Q: The target is a 3H domain-containing protein from the Terrabacteria group, possibly just one domain of it.

Its sequence: MHRSTVAVRHGTDNETIADELNLIVDLGATVLDVTVEHPLYGELTAKLQVSSRAEVAQFVHKMQELQAEPLSVLTDGYHLHTIEAPTNEVMGAVRDALRQAGYLAE

The starting 73-residue minibinder: GEARAARELLDDIQRAFPKIDMKLVRALLFALFPTSDGGIRDAIRRVRRLLERYRDDEDAFLAAFVELIREAQ

Here is the predicted structure of the unmutated complex.
Amino acid sequence: MHRSTVAVRHGTDNETIADELNLIVDLGATVLDVTVEHPLYGELTAKLQVSSRAEVAQFVHKMQELQAEPLSVLTDGYHLHTIEAPTNEVMGAVRDALRQAGYLAE
Amino acid sequence: GEARAARELLDDIQRAFPKIDMKLVRALLFALFPTSDGGIRDAIRRVRRLLERYRDDEDAFLAAFVELIREAQ
């Protein structure tokens, strides 16, 4: 298994969050967490551990149900993910998909 | 259920600290909620204890909330 950190930025609405996560999991990777850099508190990390569309849907539904907000609302949509993939080829495909969707923060 | 408990907690926090950044509170709640259903009630209870302990000090409440998240990692 290969792990890498990707930097992304996108809207904080639930449809966009699900779209980003689904791009990653559909390629066979797992999103382990989300991290933001808060100007006062520093790094804030939340575990995700999503590896399928079903888990992404459960995550988004739970966030809505509990009236939570994604961490990226604190940072204008900028956030980091730790991605786990079975091969470097899958990792590269994840980055390519995120770039094509306009989600990579470069 | 859990949705009602979360709503009541958010209302109580805003009542205790009328000027608190509720966007920040909701994002911290996101970071605290575990992936398992059994952990959400415990997370709510833990934040409630922080609210009782720091009822007069918004900055201390938020700092303690951040520490709770880091401990749960």
């Amino acid at each position: 298994m290969h792990r890498s950190t990707v930097a992304v930025r996108h809207g904080t609405d639930n449809e966009t969050i699900a779209d980003e996560l689904n791009l990653i999991v559909d390629l066979g990777a797992t999103v382990l967490d989300v991290t933001v850099e808060h100007p006062l508190y520093g790094e804030l990390t939340a575990k995700l551990q999503v590896s399928s569309r079903a888990e992404v849907a459960q995550f988004v539904h739970k966030m809505q149900e509990l009236q939570a907000e994604p961490l990226s609302v604190l940072t204008d949509g900028y956030h980091l993910h730790t991605i786990e993939a079975p091969t470097n080829e899958v990792m590269g495909a994840v980055r390519d998909a995120l770039r094509q969707a306009g989600y990579l923060a470069e | 259920g859990e949705a009602r408990a979360a709503r009541e907690l958010l209302d109580d926090i805003q009542r205790a600290f009328p000027k608190i950044d509720m966007k920040l509170v909701r994002a911290l709640l996101f970071a605290l909620f575990p992936t398992s259903d059994g952990g959400i009630r415990d997370a709510i209870r833990r934040v409630r204890r922080l609210l009782e302990r720091y009822r007069d000090d918004e900055d201390a409440f938020l700092a303690a909330f951040v520490e709770l998240i880091r401990e749960a990692q």

Where do they meet?

A: The target site spans a strand from E43 to K47, helical residues including F59, M63, L66, L71 and L74, and loops carrying Y41 and Q67 to P70. All structures and binding effects here are computed estimates that experiments would have to confirm.

Q: Each step mutates the working design, the best so far. What does E2D do in the binder's first helix?

A: It ranks about the same. Either acid only grazes target L66, so shortening the side chain changes little. E2 stays.

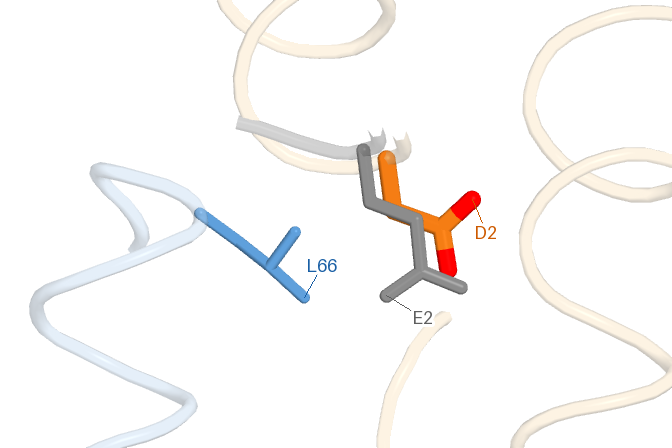
E2D beside target L66, with the old side chain gray, the new one orange and target residues blue. Throughout, dashed lines are the polar contacts of just the one model drawn; only those that persist from model to model count as bonds in the text.

Q: What about L62R, in the fourth helix?

A: The design ranks worse. Arginine rests against target Y41, which leucine only brushed, but binder R70 loses its hydrogen bond to the backbone of target E43. That loss may outweigh the closer contact, and L62 is kept.

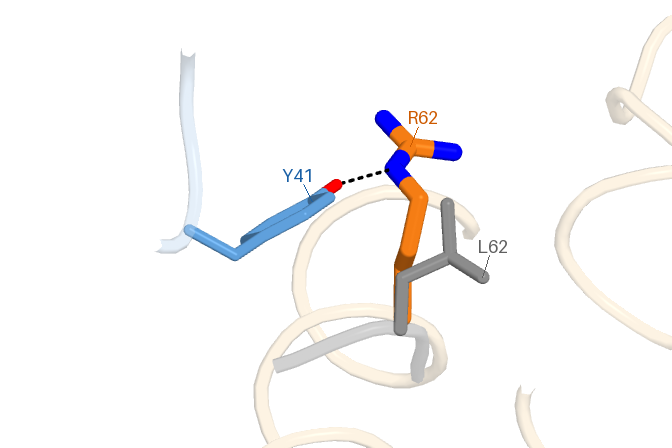
L62R beside target Y41.

Q: And R26D, in the second helix?

A: This ranks worse. R26 hydrogen-bonds to both the side chain and backbone of target Q67 and lies along A68 and E69. The short aspartate keeps contact only with E69, so it probably lacks the reach and hydrogen-bond donors this loop suits. R26 remains.

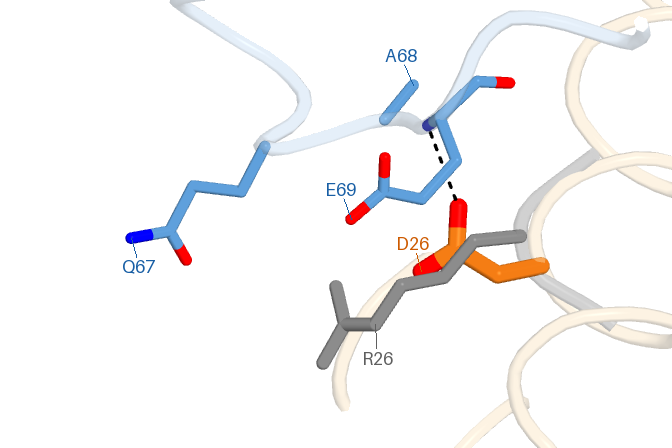
R26D with target Q67, A68 and E69.

Q: How do F30D, L62F, R70E and A72W fare together?

A: Far worse, and none is kept. Binder F30 nestles among target residues including A46, F59, M63 and L71, whereas aspartate meets only E69. Binder E70 loses the arginine's backbone hydrogen bonds, F62 only skims target Y41, and W72 makes no lasting contact. Emptying a hydrophobic patch is a plausible cause, though the mutations cannot be separated.

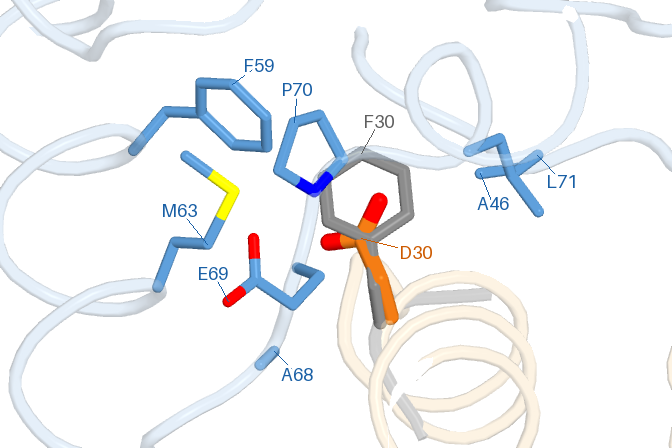
F30D with target A46, F59, M63, L71 and their neighbours.

Q: What comes of R7T, R26E, V66I and A72Y?

A: The set ranks far worse and is dropped. Binder E26 gives up the bonds to target Q67 and puts a negative charge near E69, which may be costly. Binder T7 gains a hydrogen bond to Q67, I66 keeps the valine's contacts with target Y41 and L44, and Y72 just reaches target K47.

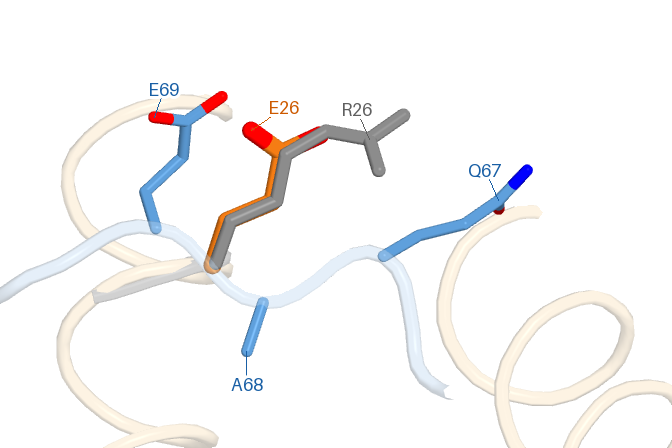
R26E with target Q67, A68 and E69.

Q: What happens with F33Y, in the second helix?

A: It ranks better and joins the working design. Phenylalanine touches target L66 and A68; tyrosine keeps L66, while binder F30 picks up A68 and leaves target V34. The added hydroxyl shows no hydrogen bond to the target, so the contacts do not clearly explain the gain.

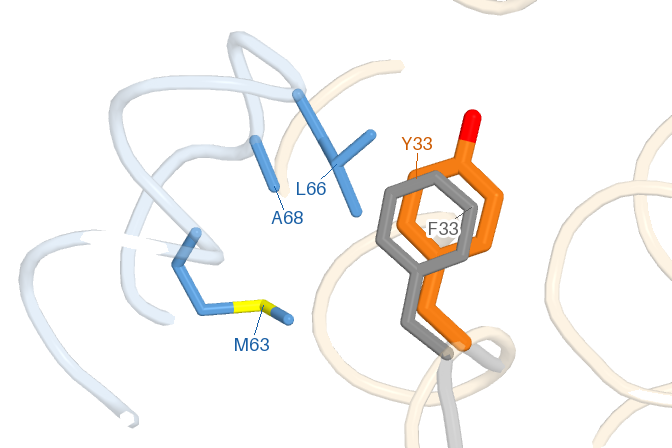
F33Y with target M63, L66 and A68.

Q: And L10Y, in the first helix?

A: The ranking is essentially unchanged, so L10 stays. Tyrosine keeps the leucine's contact with target Q67 and adds a hydrogen bond to the backbone of target L66. However, binder R26 loses its backbone bond to target E69, and binder F30 leaves target A46 and E69 while gaining K62. These shifts may cancel out.

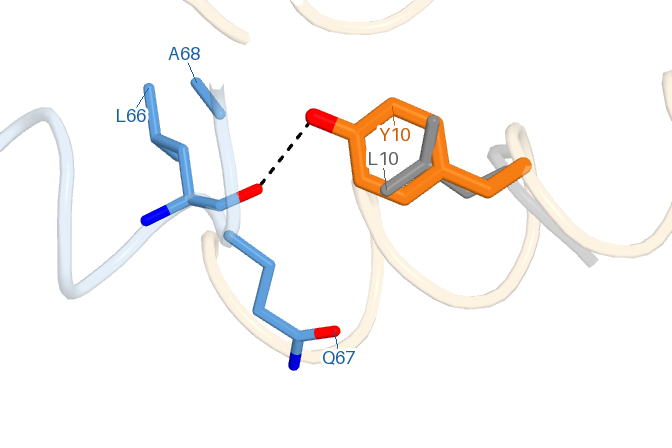
L10Y with target L66, Q67 and A68.

Q: What about A27V, F30T, A31N and L62W?

A: They rank far worse and are discarded. The prediction cannot place this binder reliably, so its new contacts are unknown. Beforehand, binder A27, F30 and A31 cover hydrophobic target residues including F59, M63, L71 and L74. Shrinking the ring while enlarging both alanines may spoil that fit, although W62 could also contribute.

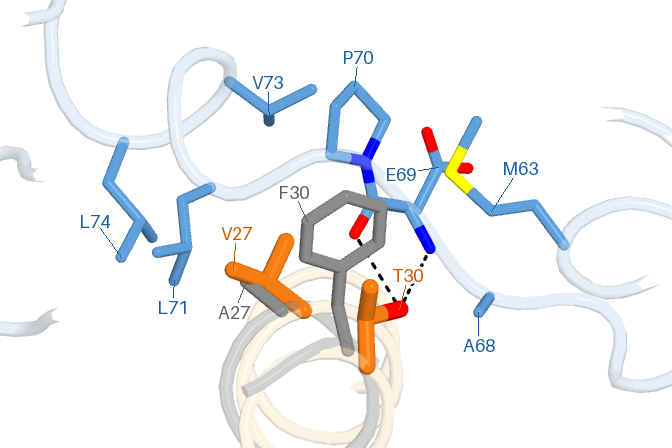
F30T and A27V with target M63, A68 to L71, V73 and L74.

Q: How does the design respond to R26E, Y33F, L62F and R70K?

A: It ranks far worse, so nothing carries forward. Binder E26 again loses target Q67 and sits close to the like-charged E69. Binder F33 regains target A68 but undoes the earlier improvement, F62 has no stable contact, and K70 bonds to the backbone of target Y41 but no longer E43. The cost may be shared.

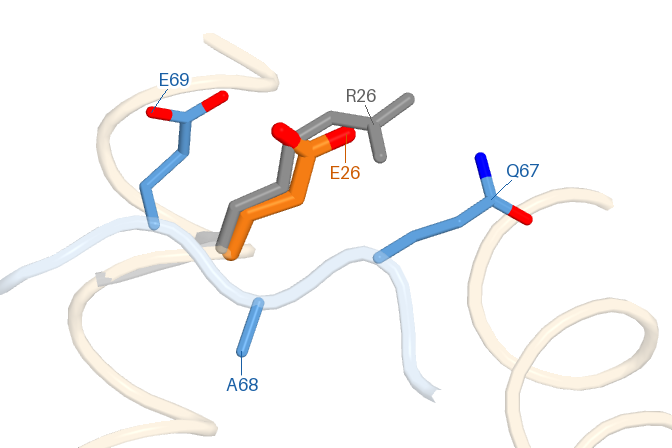
R26E with target Q67, A68 and E69.

Q: And to L24D, A31S, Y33E and L62I?

A: This combination ranks far worse and is set aside. Binder D24 keeps target L74 but loses Y41, and S31 keeps target L71 but loses A46. Binder E33 trades contact with target L66 for a salt bridge to K62, while binder I62 settles against Y41. Making the hydrophobic face more polar likely costs more than the salt bridge returns.

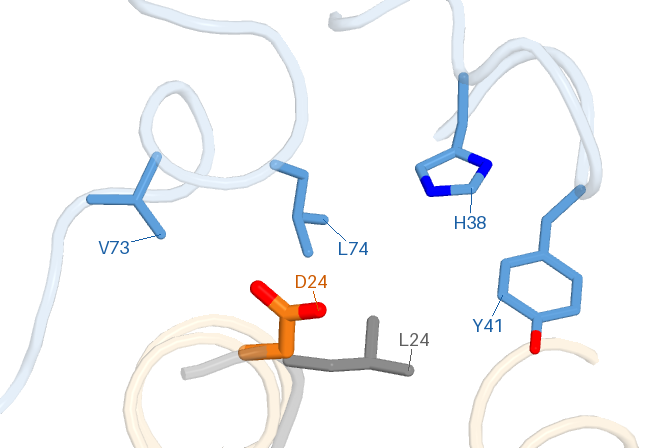
L24D with target H38, Y41, V73 and L74.

Q: What does Q73R do at the binder's C-terminus?

A: It ranks worse. Both side chains lie against target T45, but only glutamine hydrogen-bonds to its backbone. The amide seems better matched to this strand, and Q73 is retained.

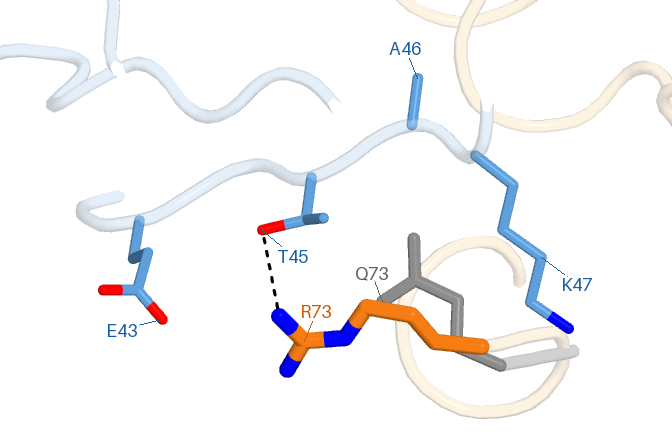
Q73R with target E43, T45, A46 and K47.

Q: What about A31E, in the second helix?

A: That mutation ranks far worse. Alanine fits against target A46 and L71. Glutamate loses L71 and runs along L44 to A46, bonding to the T45 backbone. Despite the extra contacts, a long charged side chain probably suits this snug hydrophobic spot poorly. A31 stays.

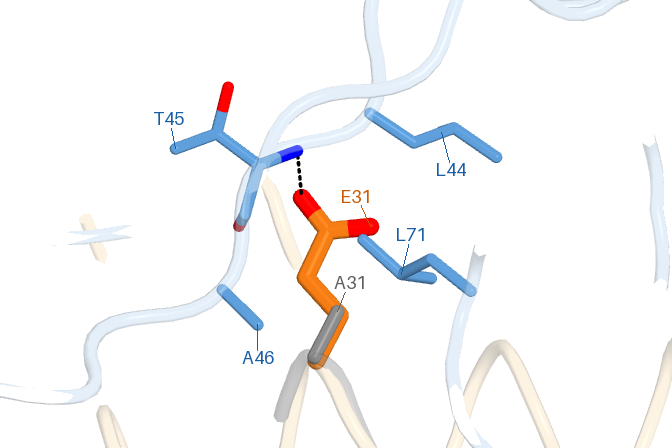
A31E with target L44, T45, A46 and L71.

Q: And R70L, in the fourth helix?

A: Leucine ranks worse and is not kept. Arginine hydrogen-bonds to the backbone of target Y41 and E43. Leucine has no side-chain donor and only brushes E43, which likely explains the drop.

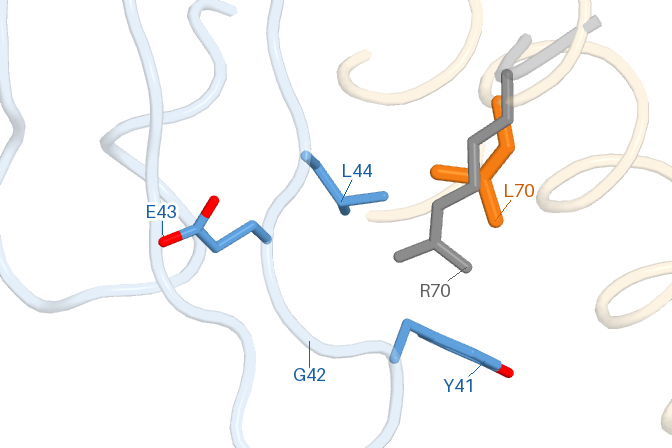
R70L with target Y41, G42, E43 and L44.

Q: How does R70K compare?

A: It ranks level with the working design, which keeps R70. Lysine loses the bond to target E43 but preserves the one to the Y41 backbone. Taken with the leucine result, this suggests that a long, positively charged donor reaching Y41 is enough.

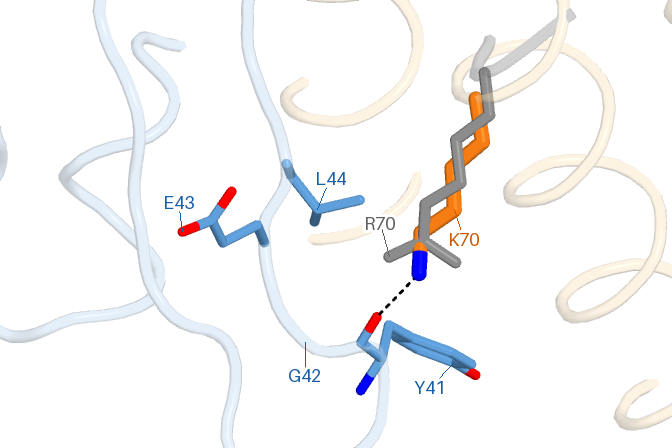
R70K with target Y41, G42, E43 and L44.

Q: What does R26M do?

A: It ranks far worse, leaving R26 in place. Methionine still lies along target A68 and E69, but the hydrogen bonds to Q67 and E69 vanish, and binder L10 loses Q67 too. Since even an uncharged replacement suffers, repulsion cannot be the whole story here. Every replacement loses the Q67 bonds, so arginine's polar tip appears to matter.

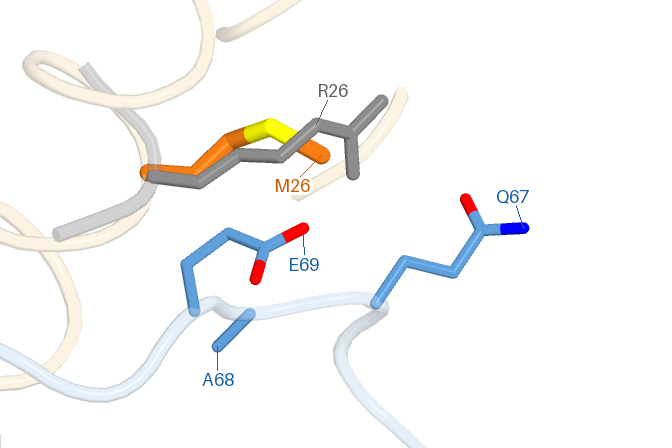
R26M with target Q67, A68 and E69.

Q: And Q73G?

A: Glycine ranks worse and is dropped. It loses both the contact and the backbone hydrogen bond with target T45, and only grazes K47. As with arginine at this position, the missing bond is a likely reason.

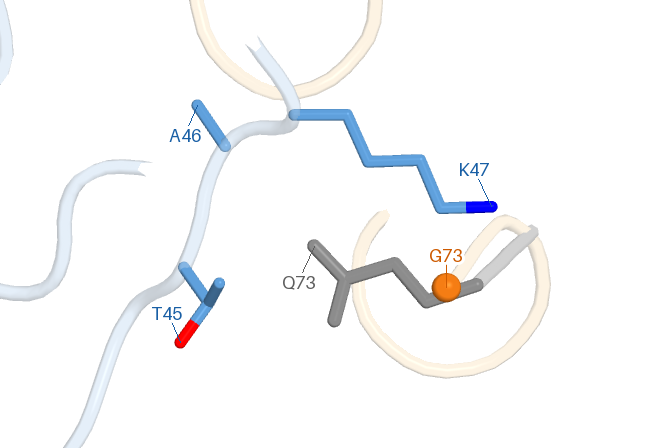
Q73G with target T45, A46 and K47.

Q: What comes of L10Y, P34L, T35N and R70K together?

A: The result ranks better and becomes the working design, with all four mutations. Binder P34 and T35 both leaned on target K47. Now L34 reaches the hydrophobic A46 and F59, and N35 hydrogen-bonds to the backbone of T45 and K47. Binder Y10 bonds to the target L66 backbone, while K70 bonds to target Y41 and touches L44. Binder F30 loses A46, and R26 loses its backbone bond to E69.

L10Y and R70K each made little difference alone, which points toward positions 34 and 35 or a joint effect. No variant isolates either.

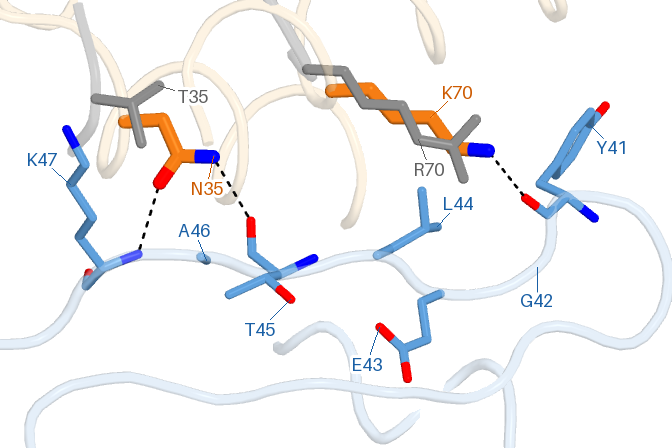
R70K and T35N with target Y41 through K47.

Q: What about A27N, L34S, L62G and V66M?

A: They rank far worse, and none is adopted. Binder N27 swaps target E69 and L74 for L71, and S34 keeps A46 but loses F59. Binder G62 loses its light touch on target Y41, while M66 adds target L44. Thinner hydrophobic contact may be responsible, and glycine may also loosen the fourth helix.

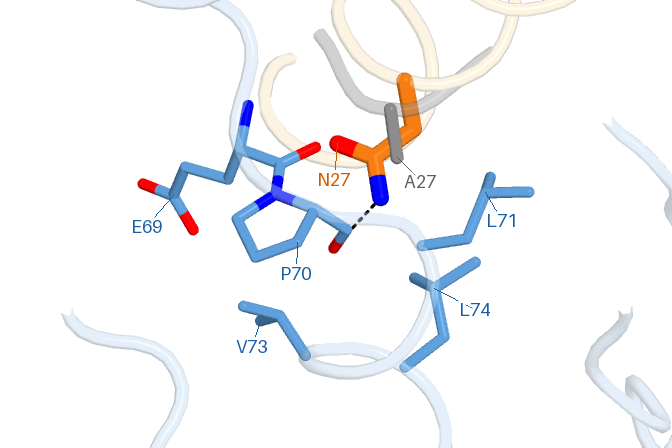
A27N with target E69, P70, L71, V73 and L74.

Q: And G1S, at the N-terminus?

A: It ranks much the same. Neither residue has a lasting contact with the target, and G1 stays.

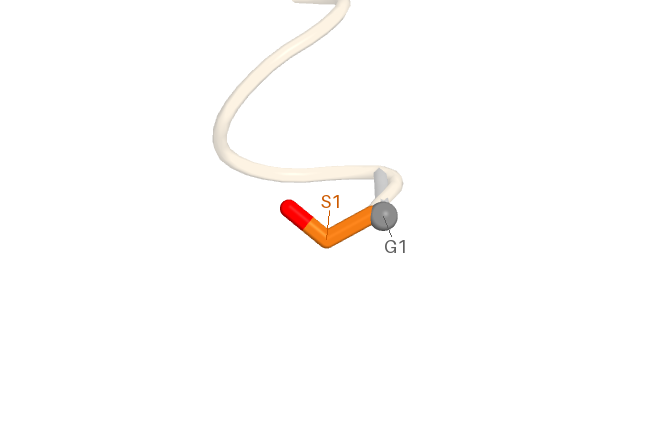
G1S, with no target residue close enough to be drawn.

Q: Which design is best overall?

A: The one carrying L10Y, F33Y, P34L, T35N and R70K. It ranks far better than the start, and its interface is predicted with confidence.

Its sequence: GEARAARELYDDIQRAFPKIDMKLVRALLFALYLNSDGGIRDAIRRVRRLLERYRDDEDAFLAAFVELIKEAQ

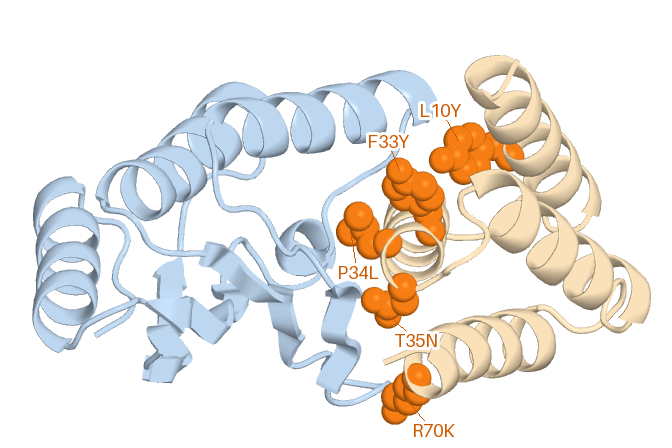
The final complex, with the target pale blue, the binder pale orange and side chains that differ from the start as orange spheres.

Q: So what does this target want from a binder?

A: The predictions favor a hydrophobic face on the binder's second helix. F30 covers target F59, M63 and L66, L34 reaches A46 and F59, and L24 meets Y41 and L74, though these three binder positions change only in combinations. Tyrosine is preferred to phenylalanine at 33. Small alanines sit at 27 and 31, with more direct evidence for 31.

Around that face, they favor side chains that hydrogen-bond to the target's backbone: arginine at 26 for Q67, arginine or lysine at 70 for Y41, and glutamine at 73 for T45. N35 and Y10 follow the same pattern, without demonstrated individual benefit. The changes tried at binder positions 1 and 2 matter little.

The predictions weigh against replacing R26 with an acid or methionine, putting charge or added polarity in the hydrophobic face, placing arginine at binder position 62, and giving up the hydrogen bonds at 70 and 73. Extra contacts alone do not ensure a better rank.